# Mutations in a minibinder against haloalkane dehalogenase

Target, haloalkane dehalogenase: MVHLVNDHVLINDTRIAHGIHGAGSPVVLIHGTPSSSYIWRNILPALVAAGHKVHVYDLLGYGLSERPWDPEIDTSVTGQVPILDRLLDHWGLDDAHIVAHDIGGAVAQRFSIFSQRRVRSLSLIDVVSFDSWPSKRTHQQMQAGLDALIKASDADHRAHFRDWLLSTVQHKERFSETSLETFLEFISNPIGQGSLFHHQVRHYDPRHTGELTPRLAELGNIPVQLIWGADDAWQVVAWAQKLHEAIPDSELHVLEECGHFAMEDQPEKISGLLVEFLKRKG

Starting binder, 93 residues: MERREEFRRELNELYKEFQREQLKRNFEDEEEAVEFFSEFDEKLEEIYEKYKDLPEAPFAVYFFIGVMASLGDIDYLKERARLYLEEYRRRER

A model of the two together, with the target as the first chain:
């Protein structure tokens, strides 16, 4: 398996796994939860072939990036924004095109509002927004306490999250045969189960996106496209429509036979939309 | 409270030392890598033994060993990480 993040850098005294692929106009890919940069594996080659220098990384508390125990280290959406800012500095980039998925889209929305001059364009793929997250089920788990989930048996944990991951896609057989176990391993072993709840779920706070609501219109000052799976059960299409209405001059593309992990279901269509959009916006 | 803060400080200091030393090295063979990670595993075990009465201690050590196991791709460290997670699981039963 090819790892897209093949290098490490210290950012604010934390270890961030990242990779740089190709040459040309800079693009940054930002994954969501419960995933990693691995989700971009079927998208990145098309961007490189189209003449882009693609920067990809694992968020703090995800994938191959540091998984700090210390609760003083902020792995929430808000804590990720300064890391992106400094990664751009590390990469020598004044600005870049940003492509983001899920909670990576929350990071990108915040970054694009607070540091807009660093953003050439914004592509948001099945993102969290407004108060669209976490799900009612996840919210109930958070209220009951996450410690019990951290302590669940390996078998129970894997069985539950296998079903959860399968709910992200329409092409379930293909997903099961190719990548499901890889996504499951990120959240199940040896550090993954503890990390999922300690670094990811514990920080699912819709205020990171909800407080942006009165400022979303400011994103109309940069090119924005929204790409959404028609069958997304985690972030239903109505949220895409609401976000499209809130961002002046944004484009909305809704893909058939495509769930929340849209890059797993429709990698070719998403790649095509990204290449066309980035070509138009330079 | 004071012991809890001492534990956090000692663990964070060891972790920072580990990061600095690991980043400076390219291991040319598997034996060299095992020796490096084993040295830090021993230091980590010393910290654990000193603070193991703290309820959070196995969970904190679990993360440290898990990082080492992943970076070194060392099976014995992966098993030790699992054992610390199991110890953490037992403390609330």
């Amino acid at each position: 398996m090819v790892h897209l993040v093949n290098d490490h850098v210290l950012i604010n005294d934390t270890r961030i796994a990242h990779g740089i692929h190709g040459a040309g106009s800079p693009v940054v890919l930002i994954h969501g939860t419960p995933s990693s940069s691995y989700i971009w594996r079927n998208i990145l080659p098309a961007l490189v072939a189209a003449g882009h220098k693609v920067h990809v990384y694992d968020l703090l508390g995800y994938g191959l990036s540091e998984r700090p125990w210390d609760p003083e280290i902020d792995t929430s959406v808000t804590g990720q924004v300064p890391i992106l800012d400094r990664l751009l500095d590390h990469w020598g980039l004044d600005d870049a095109h940003i492509v983001a998925h899920d909670i990576g889209g929350a990071v990108a929305q915040r970054f694009s509002i607070f540091s807009q001059r660093r953003v050439r364009s914004l592509s948001l793929i099945d993102v969290v927004s407004f108060d669209s997250w976490p799900s009612k089920r996840t919210h109930q788990q958070m209220q009951a306490g996450l410690d019990a989930l951290i302590k669940a048996s390996d078998a129970d944990h894997r069985a539950h999250f296998r079903d959860w991951l399968l709910s992200t896609v329409q092409h379930k057989e293909r997903f099961s045969e190719t990548s499901l176990e890889t996504f499951l391993e990120f959240i199940s072993n040896p550090i993954g189960q503890g990390s999922l709840f300690h670094h990811q779920v514990r920080h699912y706070d819709p205020r990171h996106t909800g407080e942006l609501t009165p400022r979303l219109a400011e994103l109309g000052n940069i090119p924005v496209q929204l790409i959404w799976g028609a069958d997304d059960a985690w972030q239903v299409v109505a949220w895409a429509q609401k976000l499209h209405e809130a961002i002046p001059d944004s484009e909305l593309h809704v893909l058939e036979e495509c769930g929340h992990f849209a890059m797993e279901d429709q990698p070719e269509k998403i790649s095509g939309l990204l290449v066309e959009f980035l070509k138009r916006k330079g | 409270m004071e012991r809890r803060e001492e534990f956090r400080r000692e663990l964070n200091e060891l972790y920072k030392e580990f990061q600095r030393e690991q980043l400076k090295r390219n291991f040319e063979d598997e034996e060299e890598a095992v020796e490096f990670f084993s040295e830090f595993d021993e230091k980590l075990e010393e910290i654990y033994e000193k603070y193991k009465d703290l309820p959070e201690a196995p969970f904190a050590v679990y993360f440290f060993i898990g990082v080492m196991a992943s970076l070194g791709d060392i099976d014995y460290l992966k098993e030790r990480a699992r054992l610390y997670l199991e110890e953490y699981r037992r403390r609330e039963r």

The site centred on target Trp69, flanked by acidic Glu66 and Asp70, and on the stretch from Asn189 to His199. Target Arg15 marked one edge, and Ile150 and Lys151 another. The binder met this surface with helices 1, 3 and 4.

All structures and binding effects were computed, so experiments might show otherwise. Each mutant was built on and compared with the template, the best design up to that point.

## Ser70Gln

Carrying Ser70Gln, the design was predicted to be a stronger binder. On helix 3, serine had made no steady target contact, whereas the longer glutamine reached target Leu64, a plausible source of the gain. Binder Leu11 also met target Trp69. This mutant became the template.

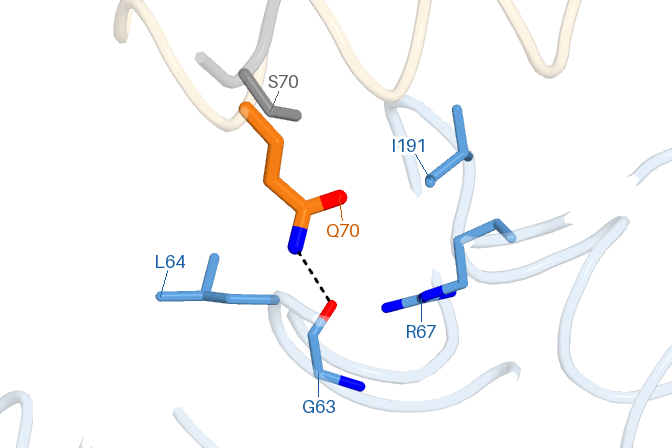
Ser70Gln (old side chain gray, new orange) beside target Leu64, Arg67 and Ile191 (blue). Here and below, any dashes link polar atoms that lie close in one sampled model; a bond that most other predictions lack is treated as absent in the text.

## Phe63Gln and Leu71Asn

For Phe63Gln with Leu71Asn, modelled binding deteriorated sharply, and no reliable pose emerged. Binder Phe63 had nestled among target Trp69, Ile191, Gly194, Ser195, His198 and His199, while Leu71 lay against target Arg15. Polar amides probably replaced this packing poorly.

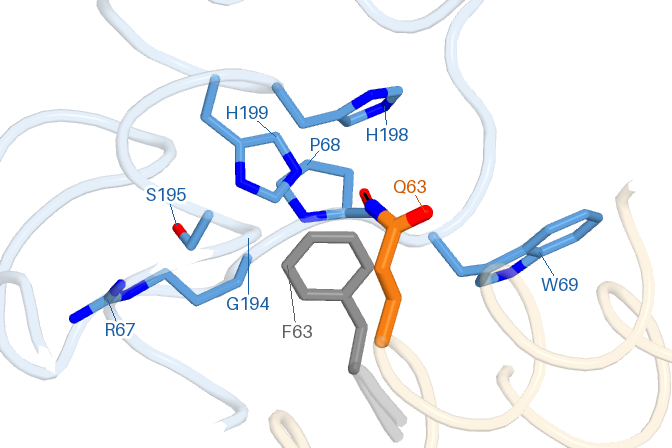
Phe63Gln among target Trp69, His198 and His199.

## Gln19Arg and Arg89Leu

With Gln19Arg and Arg89Leu, the binder was expected to bind far less tightly and could not be placed with confidence. Binder Gln19 had hydrogen-bonded to target Arg15, which might repel another arginine. Leucine could not reproduce the hydrogen bonds from binder Arg89 to target Lys151, Ala152 and Gln193.

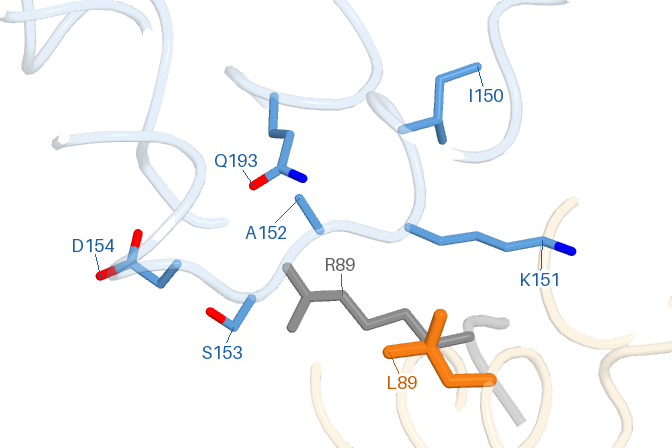
Arg89Leu beside target Lys151, Ala152 and Gln193.

## Gln22Phe and Leu85Trp

Predicted affinity for the Gln22Phe and Leu85Trp mutant rose greatly. On helix 1, phenylalanine traded a hydrogen bond to target Arg15 for packing against His8 and Arg15. On helix 4, leucine had only grazed target Ile150, whereas tryptophan hydrogen-bonded to its backbone and reached target Ser153 and Asn189. The rings may have filled unused space, and both were carried forward.

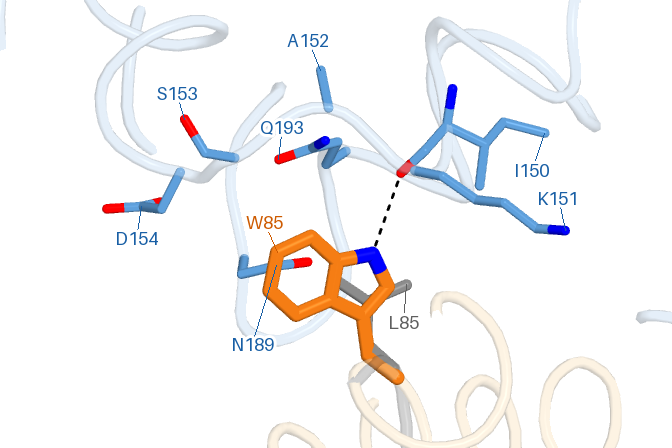
Leu85Trp beside target Ile150, Ser153 and Asn189.

## Phe22Leu and Tyr88Thr

The sequence containing Phe22Leu and Tyr88Thr was computed to bind about as tightly as the template, which was retained. Leucine kept contact with target Arg15 but not His8. Threonine gave up the hydrogen bond to target Asp147 and most packing against Ile150 and Lys151. A new salt bridge between binder Arg20 and target Asp13 may have compensated.

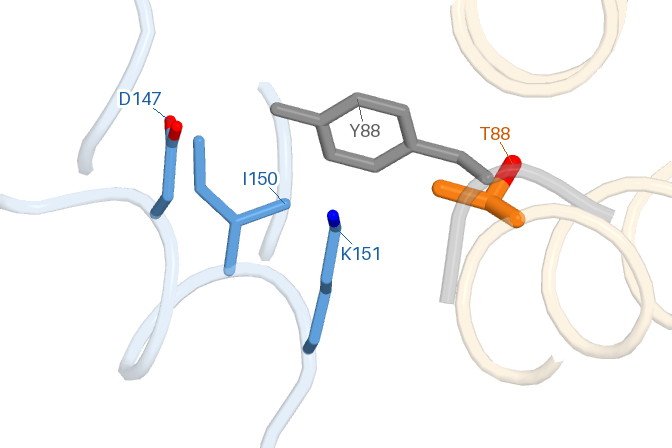
Tyr88Thr beside target Asp147, Ile150 and Lys151.

## Leu23Tyr and Glu92Gln

Leu23Tyr with Glu92Gln seemed to diminish predicted affinity severely, leaving the pose uncertain. Binder Leu23 had rested on target His8, Val9 and Leu10, while the binder's loop residue Glu92 had no stable partner. Crowding by tyrosine was therefore the likelier cause.

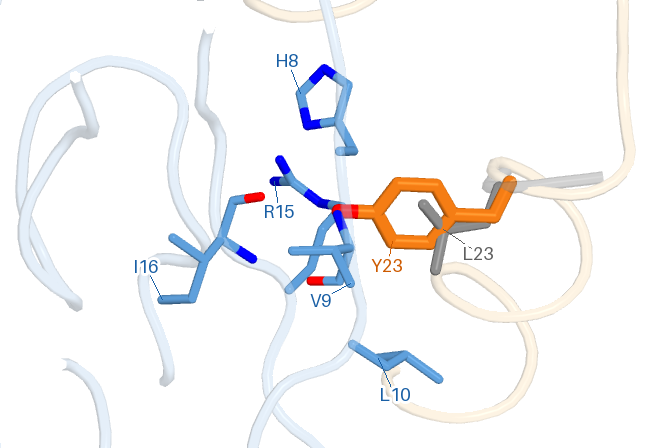
Leu23Tyr, laid onto the template's pose, beside target His8, Val9 and Leu10.

## Gly66Val and Leu71Val

Carrying Gly66Val and Leu71Val, the design was predicted to be a much weaker binder. Binder Val66 pressed on target Ile191, which glycine had only brushed, and Val71 still touched target Arg15. Binder Arg8 and Asn12 lost contacts with target Asp70, suggesting that the branched side chains shifted the binder.

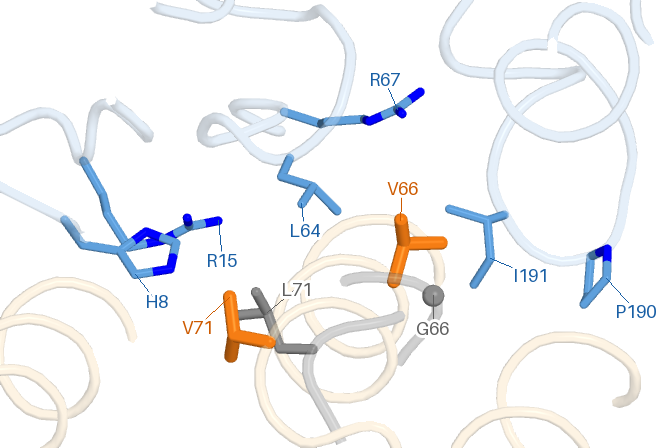
Gly66Val and Leu71Val near target Ile191 and Arg15.

## Tyr62Arg and Phe63Leu

For Tyr62Arg with Phe63Leu, modelled binding deteriorated greatly. Arginine kept a hydrogen bond to target Asn189 and added one to Pro190, but lost tyrosine's bonds to the Ile191 and Gly194 backbone. Leucine no longer reached target Ile191, Gly194 or His198. Neither appeared to fill the space as a ring had.

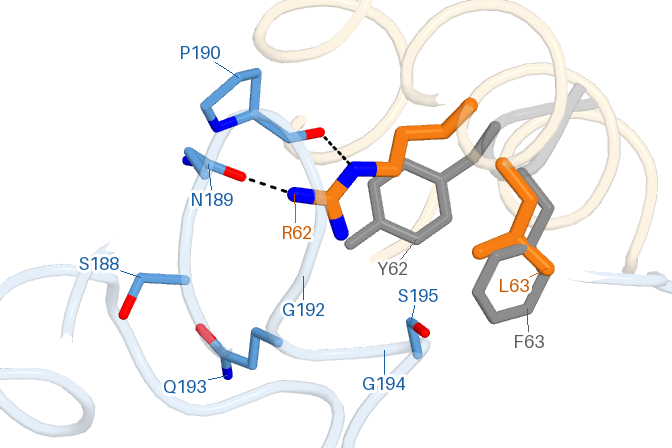
Tyr62Arg and Phe63Leu beside target Asn189, Pro190 and Gly194.

## Lys16Met and Ala60Val

With Lys16Met and Ala60Val, the binder was expected to bind much less tightly. Methionine still touched target Asp13 but lacked the complementary charge. Valine still touched target Trp69, though its bulk may have pushed that loop away, since binder Arg8 and Asn12 lost contacts with target Asp70.

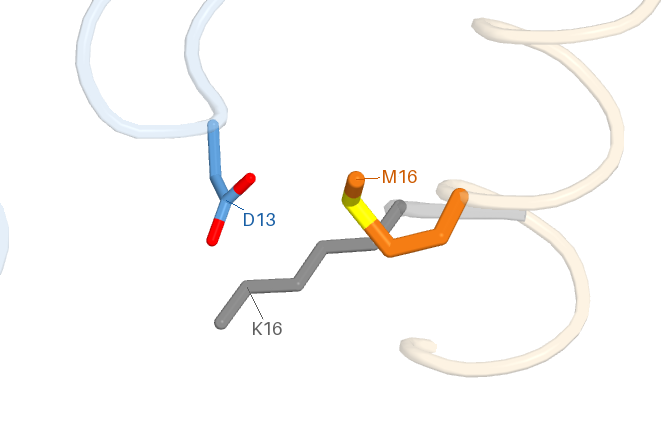
Lys16Met beside target Asp13.

## Tyr15Val and Leu71Tyr

Predicted affinity for the Tyr15Val and Leu71Tyr mutant fell. Binder Tyr15 had leaned on target Glu66, and binder Leu71 on target Arg15, but both replacements made only marginal contact. Valine was probably too short, and tyrosine perhaps the wrong shape.

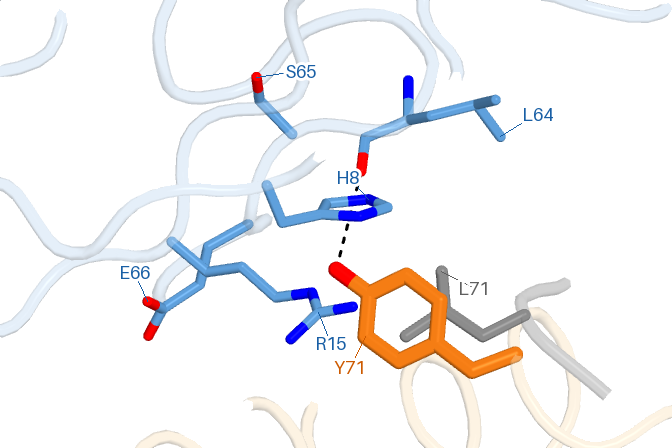
Leu71Tyr near target His8, Arg15 and Leu64.

## Tyr62Ala and Leu83Glu

The sequence containing Tyr62Ala and Leu83Glu was computed to bind far more loosely. Alanine lost all of tyrosine's contacts with target Asn189, Pro190, Ile191 and Gly194, the likeliest explanation. Binder position 83 had no lasting target contact before or after, although a charge there might have disturbed the fold.

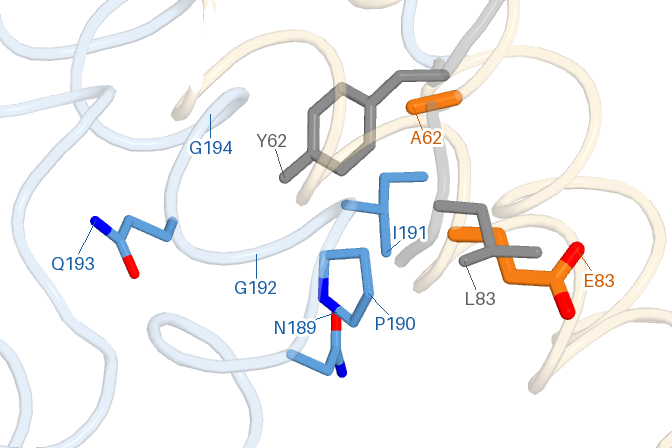
Tyr62Ala and Leu83Glu with target Asn189 through Gly194.

## Lys16Arg and Val67Gly

Lys16Arg with Val67Gly seemed to enhance predicted affinity. Lysine had simply rested against target Asp13, whereas arginine hydrogen-bonded to its backbone and formed a salt bridge with target Glu66. Glycine gave up most of valine's packing against target Arg67 and Ile191. Arginine's broad charged group plausibly helped, but neither mutation was tested alone. Both joined the template.

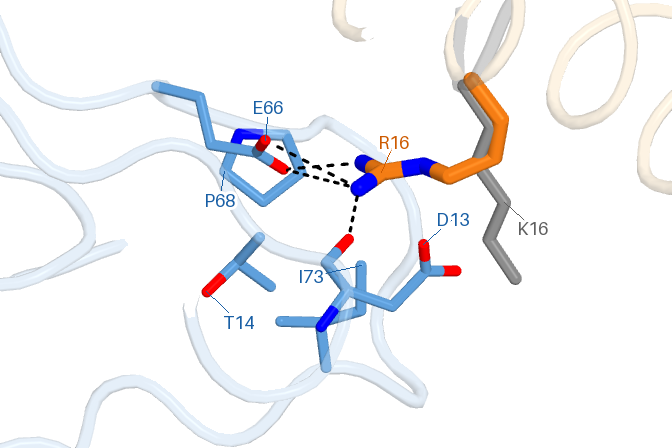
Lys16Arg beside target Asp13 and Glu66.

## Tyr88Glu and Glu92Arg

Carrying Tyr88Glu and Glu92Arg, the design was predicted to be a weaker binder. Glutamate lost tyrosine's contacts with target Asp147, Ile150 and Lys151, although binder Arg92 took up those partners, including a salt bridge to the aspartate. Repulsion between binder Glu88 and target Asp147, or lost packing at binder Phe22, may have outweighed this.

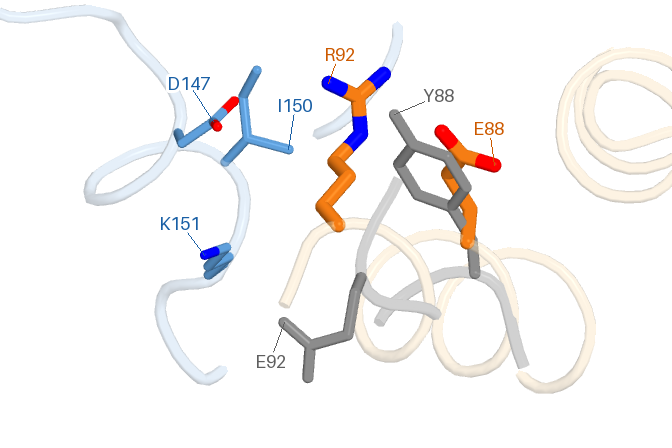
Tyr88Glu and Glu92Arg beside target Asp147, Ile150 and Lys151.

## Tyr88Trp and Arg89Glu

For Tyr88Trp with Arg89Glu, modelled binding persisted largely unchanged, and the template stood. Hydrogen bonds to target Asp147 and the Lys151 backbone disappeared, but both positions still packed against target Lys151, suggesting that those bonds were dispensable.

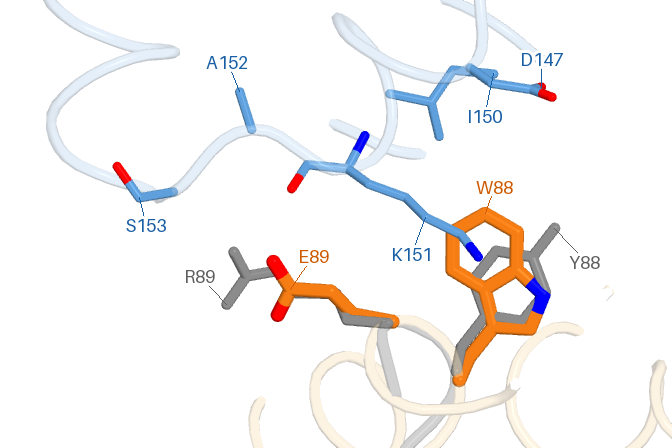
Tyr88Trp and Arg89Glu beside target Asp147, Ile150 and Lys151.

## Leu11Phe and Arg89Gln

With Leu11Phe and Arg89Gln, the binder was expected to bind about as tightly. Phenylalanine lay against target Trp69 as leucine had, and glutamine stayed on target Lys151 without arginine's hydrogen bond. Similar packing apparently sufficed, and neither mutation was adopted.

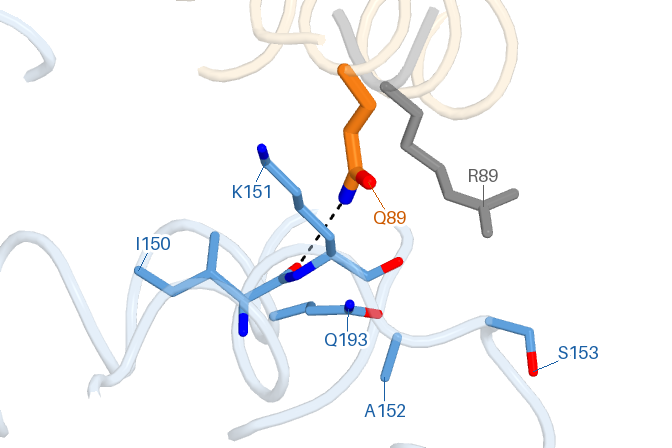
Arg89Gln beside target Lys151 and Ala152.

## Tyr62Ala and Phe63Val

Predicted affinity for the Tyr62Ala and Phe63Val mutant went down. Alanine again lost the contacts around target Ile191, and valine kept only target Trp69 among phenylalanine's partners. Both side chains were probably too small for the centre of the site.

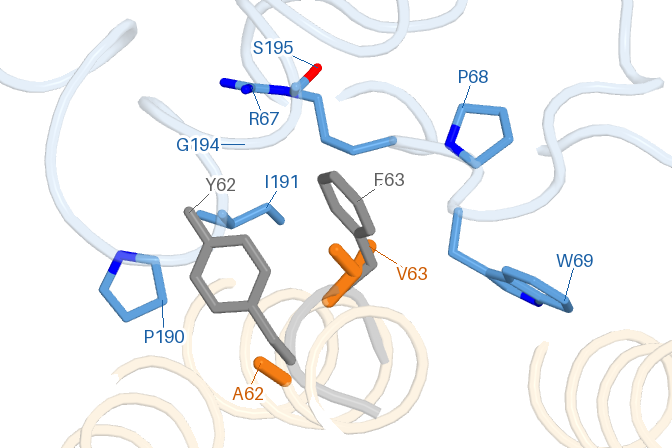
Tyr62Ala and Phe63Val near target Trp69, Ile191 and Gly194.

## Phe63Ser and Trp85Val

The sequence containing Phe63Ser and Trp85Val was computed to bind far more loosely. Serine touched only target Trp69. Valine lost the hydrogen bond to target Ile150 and merely skimmed Asn189 and Pro190. Removing both aromatic side chains likely left gaps in the interface.

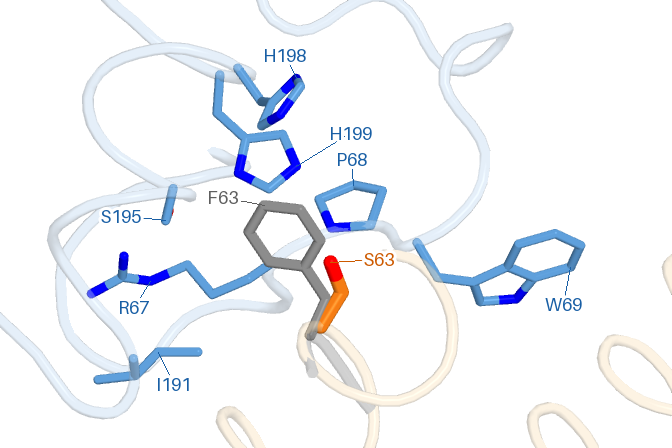
Phe63Ser among target Trp69, His198 and His199.

## The final design

The best design combined Lys16Arg, Gln22Phe, Val67Gly, Ser70Gln and Leu85Trp. It was predicted to bind far better than the starting binder, with a confidently modelled interface.

Final binder: MERREEFRRELNELYREFQREFLKRNFEDEEEAVEFFSEFDEKLEEIYEKYKDLPEAPFAVYFFIGGMAQLGDIDYLKERARLYWEEYRRRER

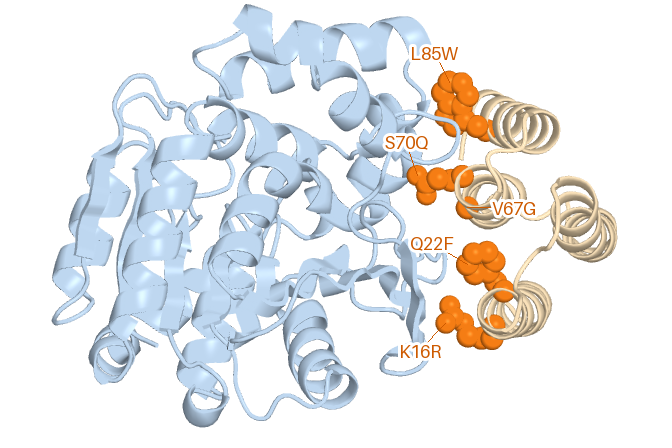
The final complex, with the target pale blue, the binder pale orange and the mutated side chains as orange spheres.

## What the predictions favored

The predictions favored an aromatic centre on helix 3, with binder Tyr62 bonding to the target backbone at Ile191 and Gly194, and binder Phe63 filling the space by target Trp69, His198 and His199. Every mutant that replaced either fared worse, although each carried two mutations.

Around that centre, the favored binder had Gln70 reaching target Leu64, Trp85 bonding to target Ile150, Arg16 pairing with target Glu66, and a hydrophobic residue at position 22 against target Arg15. Only the glutamine's benefit was isolated. Binder positions 11, 88 and 89 tolerated some substitutions.

The paired mutations suggested avoiding extra bulk at binder positions 23, 60 and 66, arginine at 19, glutamate at 88, and replacement of Tyr15 or Leu71. They also favored preserving the contacts of binder Arg8 and Asn12 with target Asp70, which eroded in several of the poorest mutants.